Scientist: A loop arginine stands out at this site, beside a helical surface bearing tyrosine, leucine and cysteine. The target is a flavodoxin from an unclassified Psychrobacillus, and the binder is a 76-residue minibinder.

Target: MKAIICYLSYSGNTEEIAELLQNQLENSEYQVEIYCIGIGVLPDLQLYDLVFLGTFTWDQGGIPDEMKDFLRDLGYRPENSYIFGSGDTQFGGDELFCGAVDKLVCYCNSSYQGLKIEQSPRGSQEKIVTKWLEGVLNHAKGKNIRTKKSKQINRNI

Starting binder: MSEYEKVKFEVDFINKKGEDVIAEVNGVKENGKYELGIYNYDKKTKEPIKPPVDFLDVEADDIEAAKAAIREEFGA

Predicted complex (target, then binder):
Amino acid sequence: MKAIICYLSYSGNTEEIAELLQNQLENSEYQVEIYCIGIGVLPDLQLYDLVFLGTFTWDQGGIPDEMKDFLRDLGYRPENSYIFGSGDTQFGGDELFCGAVDKLVCYCNSSYQGLKIEQSPRGSQEKIVTKWLEGVLNHAKGKNIRTKKSKQINRNI
Amino acid sequence: MSEYEKVKFEVDFINKKGEDVIAEVNGVKENGKYELGIYNYDKKTKEPIKPPVDFLDVEADDIEAAKAAIREEFGA
Repeated sequence: MKAIICYLSYSGNTEEIAELLQNQLENSEYQVEIYCIGIGVLPDLQLYDLVFLGTFTWDQGGIPDEMKDFLRDLGYRPENSYIFGSGDTQFGGDELFCGAVDKLVCYCNSSYQGLKIEQSPRGSQEKIVTKWLEGVLNHAKGKNIRTKKSKQINRNI
Repeated sequence: MSEYEKVKFEVDFINKKGEDVIAEVNGVKENGKYELGIYNYDKKTKEPIKPPVDFLDVEADDIEAAKAAIREEFGA
């Protein structure tokens, strides 16, 4: 099974989350590809069983322009993606924390809750990453079963 | 005050190239401002058309006003 992690990093925090996800996915026997948004050849996300999109948020709570450019370049809405990101409560407090994650979940019409990490995923936040990924893997398994059942019903009509 | 409302709607219009668009719009409303991702499809074929997505941030009172803003910005 193949996974891709596409991330946009400002200070390295989002990259650290991507690296934790990669390590844990590889321990679950996924072949993992990393794509730093804006660098190199645009991947075809449809070739992967799992798609992760990582963003950062700072003082305005908005989606970075580089992420918007990535979404334009894809040519399709990445609806089957799992969204993660880093933020900093130093500006805007808890209300604006990781606002880009929430907006990206909406824009992509993602069916699962986003992962929000303050700054670095170090320490107790590693457990938050691990728990979120366990939920993602369970959600992806349930989604595959539901999708196959729907297609069988339609073929019988 | 990070209270936001998730919004999802469709809007149709003729774009500046004369194409008949049905757009699927997702975003948030926060403090009287809509922050919108606008995915453009051909109304007949339902295939993506270029650009596949537009973004618009607009102050509007409701969804109908937001639709009007989308038509003003991207419509013929």

Colleague: Every structure and binding effect here is computed, not measured. Each mutant is compared with the parent, the best design so far.

Scientist: Say we put K8I into the binder. Is the prediction a gain, a loss or no real change?

Colleague: A predicted loss. Lysine and isoleucine at this strand position both only graze target Asn109, so the contacts don't explain it.

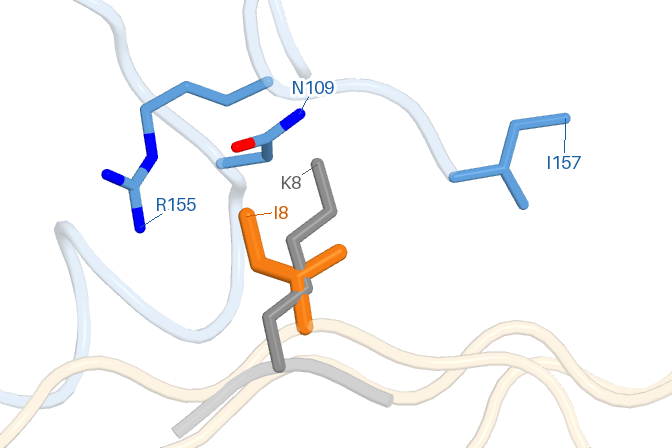
K8I near target Asn109, with the old side chain gray, the new one orange and target residues blue. Each close-up shows one of several predicted models, with close polar atoms joined by dashes; some don't hold up in repeat predictions, and the text doesn't count them.

Scientist: Is P52D predicted to bind more tightly or more loosely?

Colleague: More loosely, in the model. The binder's loop proline rests against target Arg72 and Gly75, while aspartate keeps only Gly75. An acid might seem to suit the arginine, but no salt bridge forms.

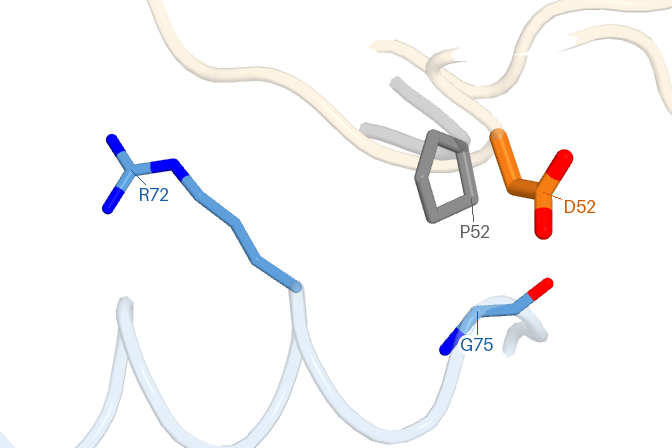
P52D with target Arg72 and Gly75.

Scientist: Does S2K+E24R look like a gain or a loss?

Colleague: A large predicted loss. Binder Ser2 gives up its hydrogen bond to the backbone of target Glu95. On the second strand, Glu24's salt bridge to target Arg77 gives way to two positive charges close together. The binder moves, and its Asn26 and Tyr39 lose Arg77. Repulsion is a plausible cause, though neither mutation is tested alone.

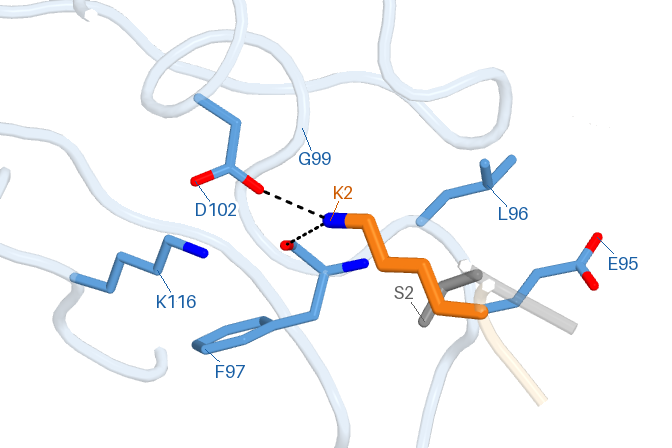
S2K with target Glu95 and nearby residues.

Scientist: Assume E35Y is introduced. Is binding predicted to drop?

Colleague: No, it's predicted to stay level, so the parent stands. This third-strand residue loses its salt bridge to target Lys103, but the ring lies against Lys103 and Gly62. Binder Asp57 also pairs with target Lys68, while binder Asn26 loses its hydrogen bond to Arg77. These trades may cancel.

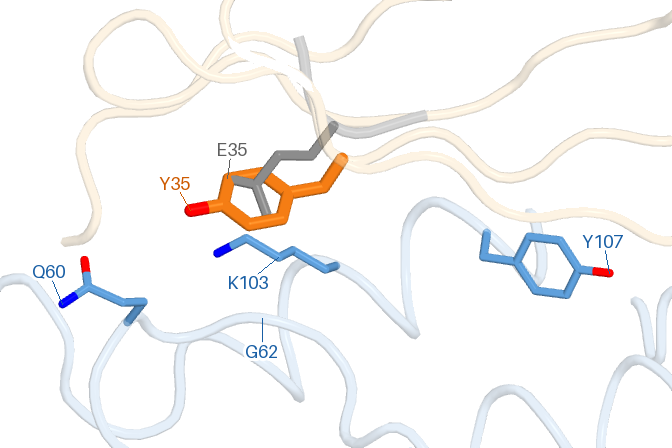
E35Y with target Gly62 and Lys103.

Scientist: Say we make Y4N+N26W. Gain, loss or no real change?

Colleague: A large predicted loss. Tyr4, in the binder's opening loop, leans on target Asp102, which asparagine hardly reaches. Tryptophan at strand position 26 replaces the hydrogen bond to target Arg77 with packing against Arg77 and Asn109. Either the lost ring or the added bulk could be responsible.

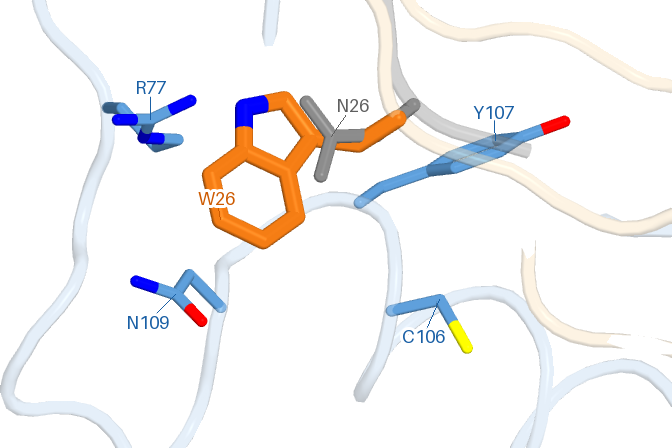
N26W with target Arg77 and Asn109.

Scientist: Should L36W+P52E bind more tightly or more loosely?

Colleague: Much more loosely, by prediction. Strand position 36 only brushes target Tyr107, before and after. Glu52 keeps target Gly75 and loses Arg72, which instead pairs with binder Asp54. That echoes P52D, but the tryptophan may contribute too.

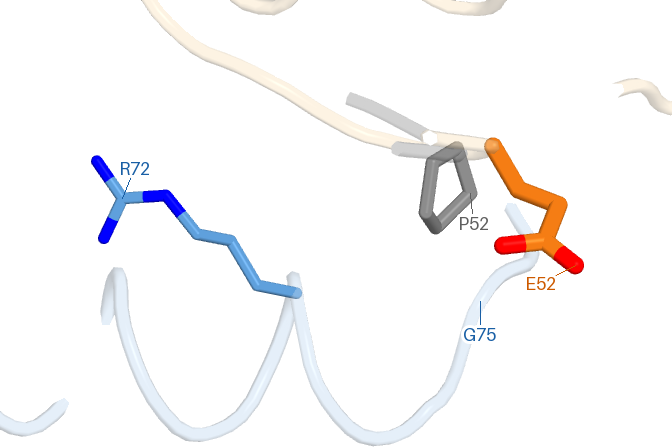
P52E with target Arg72 and Gly75.

Scientist: Would you call F55A a gain or a loss?

Colleague: A large loss, as modelled. Phe55, on the binder's fourth strand, nestles among target Lys68, Leu71, Arg72 and Tyr107. Alanine only skims the last two, and the binder settles differently. The ring probably anchors it by covering leucine, tyrosine and the hydrocarbon stems of the charged residues.

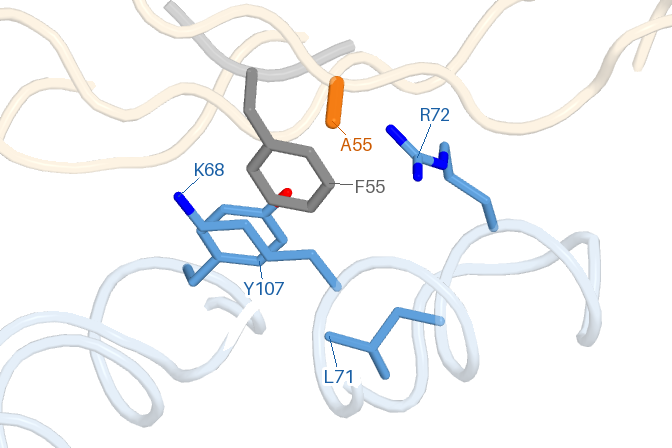
F55A with target Lys68, Leu71, Arg72 and Tyr107.

Scientist: With M1N+P52T, is binding predicted to drop?

Colleague: No, it's predicted to hold, and neither mutation is kept. The binder's first residue goes from grazing target Glu95 to a backbone hydrogen bond with Asp94. Thr52 keeps target Gly75 and loses Arg72, just as the acids do. Their trouble may therefore be charge, unless Asn1 masks a cost here.

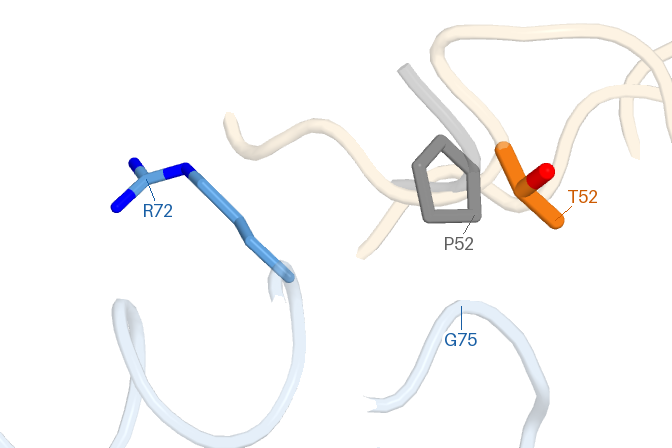
P52T with target Arg72 and Gly75.

Scientist: Say we combine P52D+F55I. Gain, loss or no real change?

Colleague: A large predicted loss. The binder can't be placed reliably, so there are no new contacts to interpret. P52D is already unfavorable alone, and isoleucine may be a poor substitute for the broad ring of Phe55.

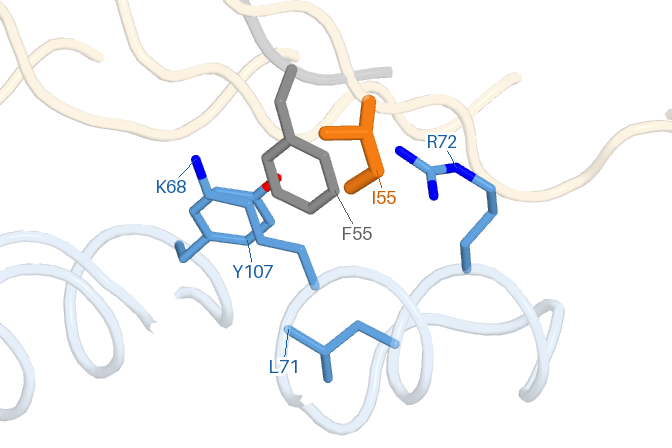
F55I with target Lys68, Leu71, Arg72 and Tyr107.

Scientist: Is G37W expected to bind more tightly or more loosely?

Colleague: Far more loosely, in the prediction. The third-strand glycine scarcely meets target Tyr107, whereas tryptophan reaches Ile63, Lys103, Cys106 and Tyr107. The added contact doesn't pay, perhaps because such a large ring crowds the interface.

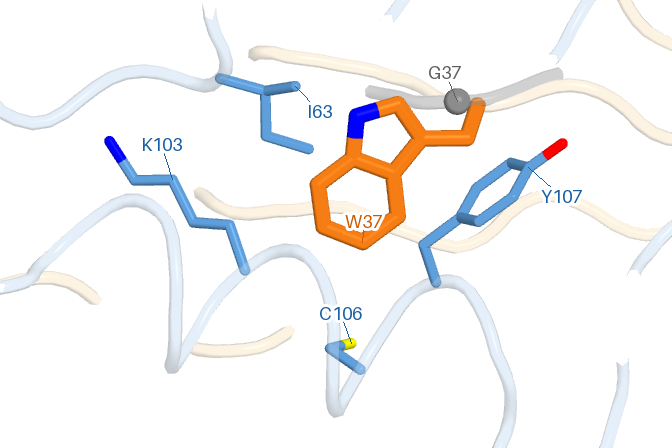
G37W with target Ile63, Lys103, Cys106 and Tyr107.

Scientist: Does P48Y come out as a gain or a loss?

Colleague: A predicted gain, and it becomes the parent. The loop proline only grazes target Gly75. Tyrosine lies against Gly75 and Tyr76 and hydrogen-bonds to the backbone of Arg77. A long ring with a polar tip seems suited to this target loop, which offers both surface and backbone partners.

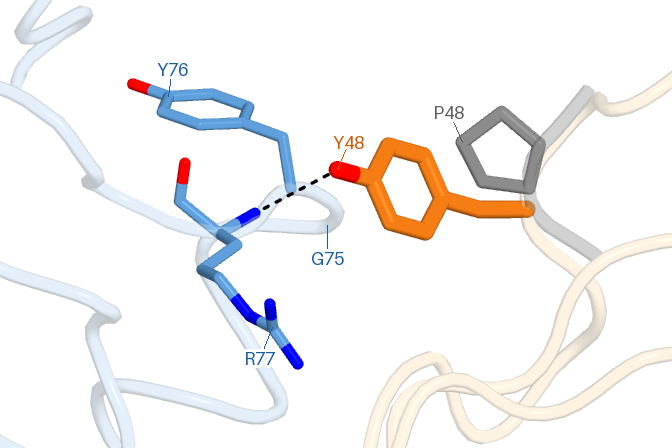
P48Y with target Gly75, Tyr76 and Arg77.

Scientist: Assume Y4F is added. Is binding predicted to drop?

Colleague: Yes, it's predicted to drop, so this mutant is set aside. Both rings rest against target Asp102, and the contacts don't show why removing the hydroxyl matters.

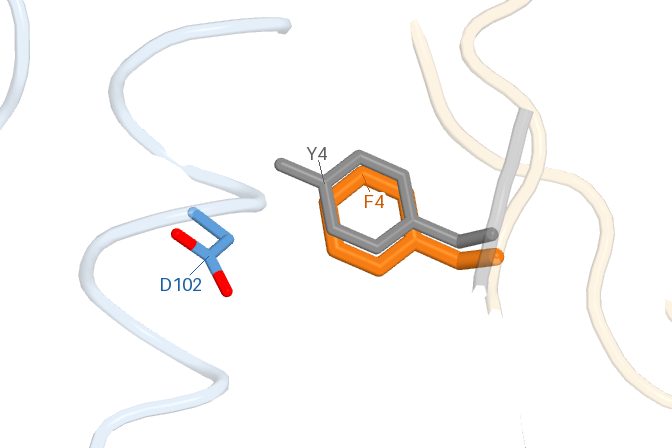
Y4F with target Asp102.

Scientist: Say we make Y4F+G37I together. Gain, loss or no real change?

Colleague: A predicted gain, and both enter the parent. Ile37 fills in against target Leu71 and Tyr107, and Phe4 now reaches Lys103 and Cys106 as well as Asp102. Binder Asn26 and Val28 also engage Cys106, although binder Val53 loses Leu71. Since Y4F alone hurts, G37I appears to make the difference, by itself or in partnership. Isoleucine probably fits a hydrophobic space too tight for tryptophan.

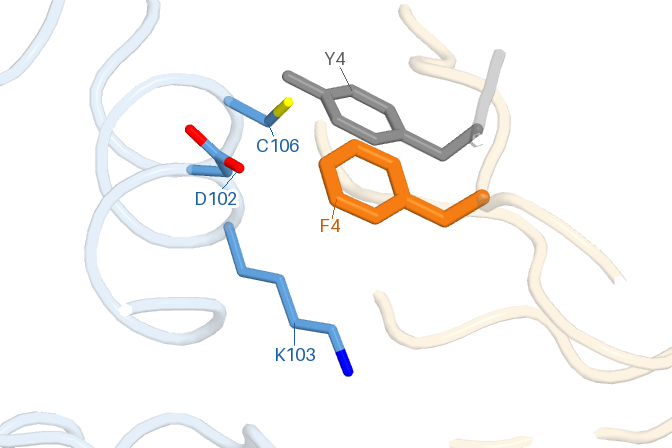
Y4F with target Asp102, Lys103 and Cys106.

Scientist: Should D57R bind more tightly or more loosely than that parent?

Colleague: More loosely, as computed. The fourth-strand aspartate has little contact with target Lys68, but arginine brings a positive charge close to it, so repulsion is likely. Binder Phe4 also loses target Lys103, and binder Asn26 its hydrogen bond to Cys106.

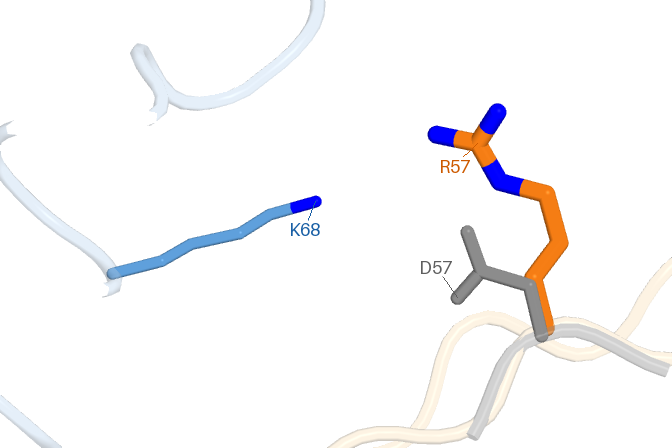
D57R with target Lys68.

Scientist: Is F4M+L36Y a gain or a loss?

Colleague: A predicted loss. Met4 retains target Asp102 but not Lys103 or Cys106, while position 36 still only brushes Tyr107. A flexible chain may cover that helix less well than a ring, though the mutations aren't separated.

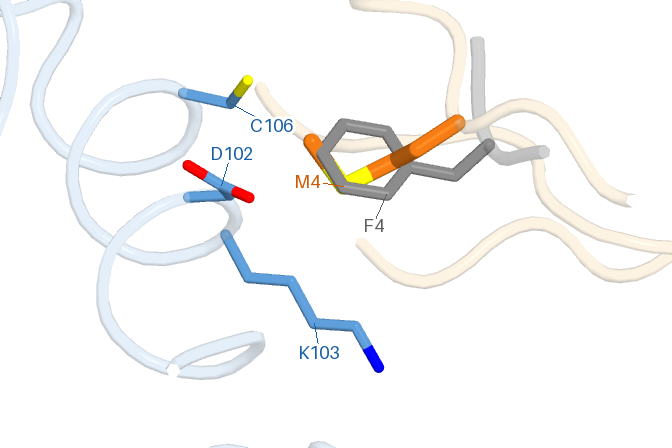
F4M with target Asp102, Lys103 and Cys106.

Scientist: Assume E30P is introduced. Is binding predicted to drop?

Colleague: Yes, it's predicted to drop sharply, and no trustworthy arrangement of the complex emerges. In the parent, Glu30 forms a salt bridge with target Lys103. Proline removes that charge and, lacking a backbone NH, may also disrupt the binder's second strand.

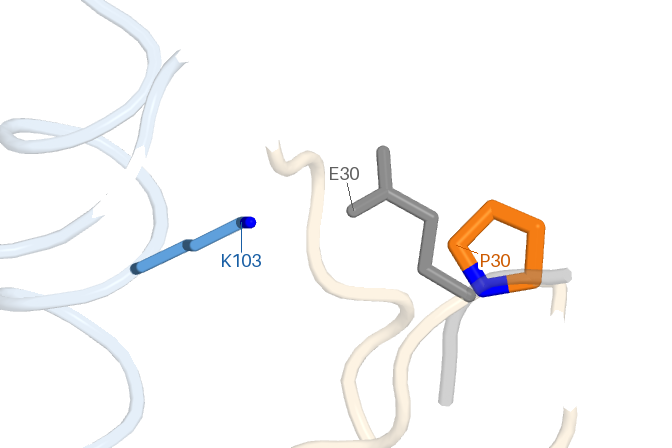
E30P laid onto the parent's pose, with target Lys103.

Scientist: Say we make N26F. Gain, loss or no real change?

Colleague: No real change is predicted, so Asn26 stays. It hydrogen-bonds to target Arg77 and the Cys106 backbone. Phenylalanine gives up those bonds, keeps contact with Arg77 and Tyr107, and adds Asn109. Packing seemingly compensates, so the bonds don't look essential.

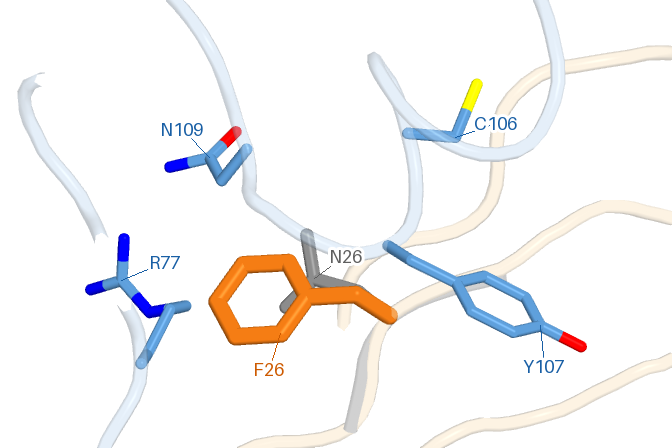
N26F with target Arg77, Cys106, Tyr107 and Asn109.

Scientist: Which design is best overall?

Colleague: The one carrying Y4F+G37I+P48Y. It is predicted to bind far better than the start, with a confidently modelled interface.

Final binder: MSEFEKVKFEVDFINKKGEDVIAEVNGVKENGKYELIIYNYDKKTKEYIKPPVDFLDVEADDIEAAKAAIREEFGA

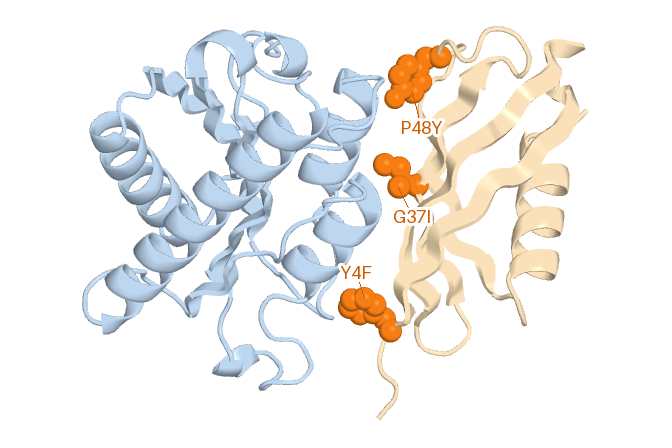
The final complex, with the target pale blue, the binder pale orange and side chains that differ from the start as orange spheres.

Scientist: What does this target want from a binder?

Colleague: The predictions favor hydrophobic cover of its helices: an aromatic ring at binder position 55 against target Lys68, Arg72 and Tyr107, and a medium branched side chain at 37 against Leu71 and Tyr107. Alongside Ile37, they favor phenylalanine at 4 over target Asp102, Lys103 and Cys106. The target's Arg77 loop suits tyrosine at binder position 48, while 26 accepts asparagine or phenylalanine. Binder Glu30 and Glu35 pair with target Lys103, though tyrosine can stand in at 35.

They disfavor shrinking Phe55, tryptophan at 37, proline at 30, acids at 52, and positive charge facing target Lys68 or, probably, Arg77.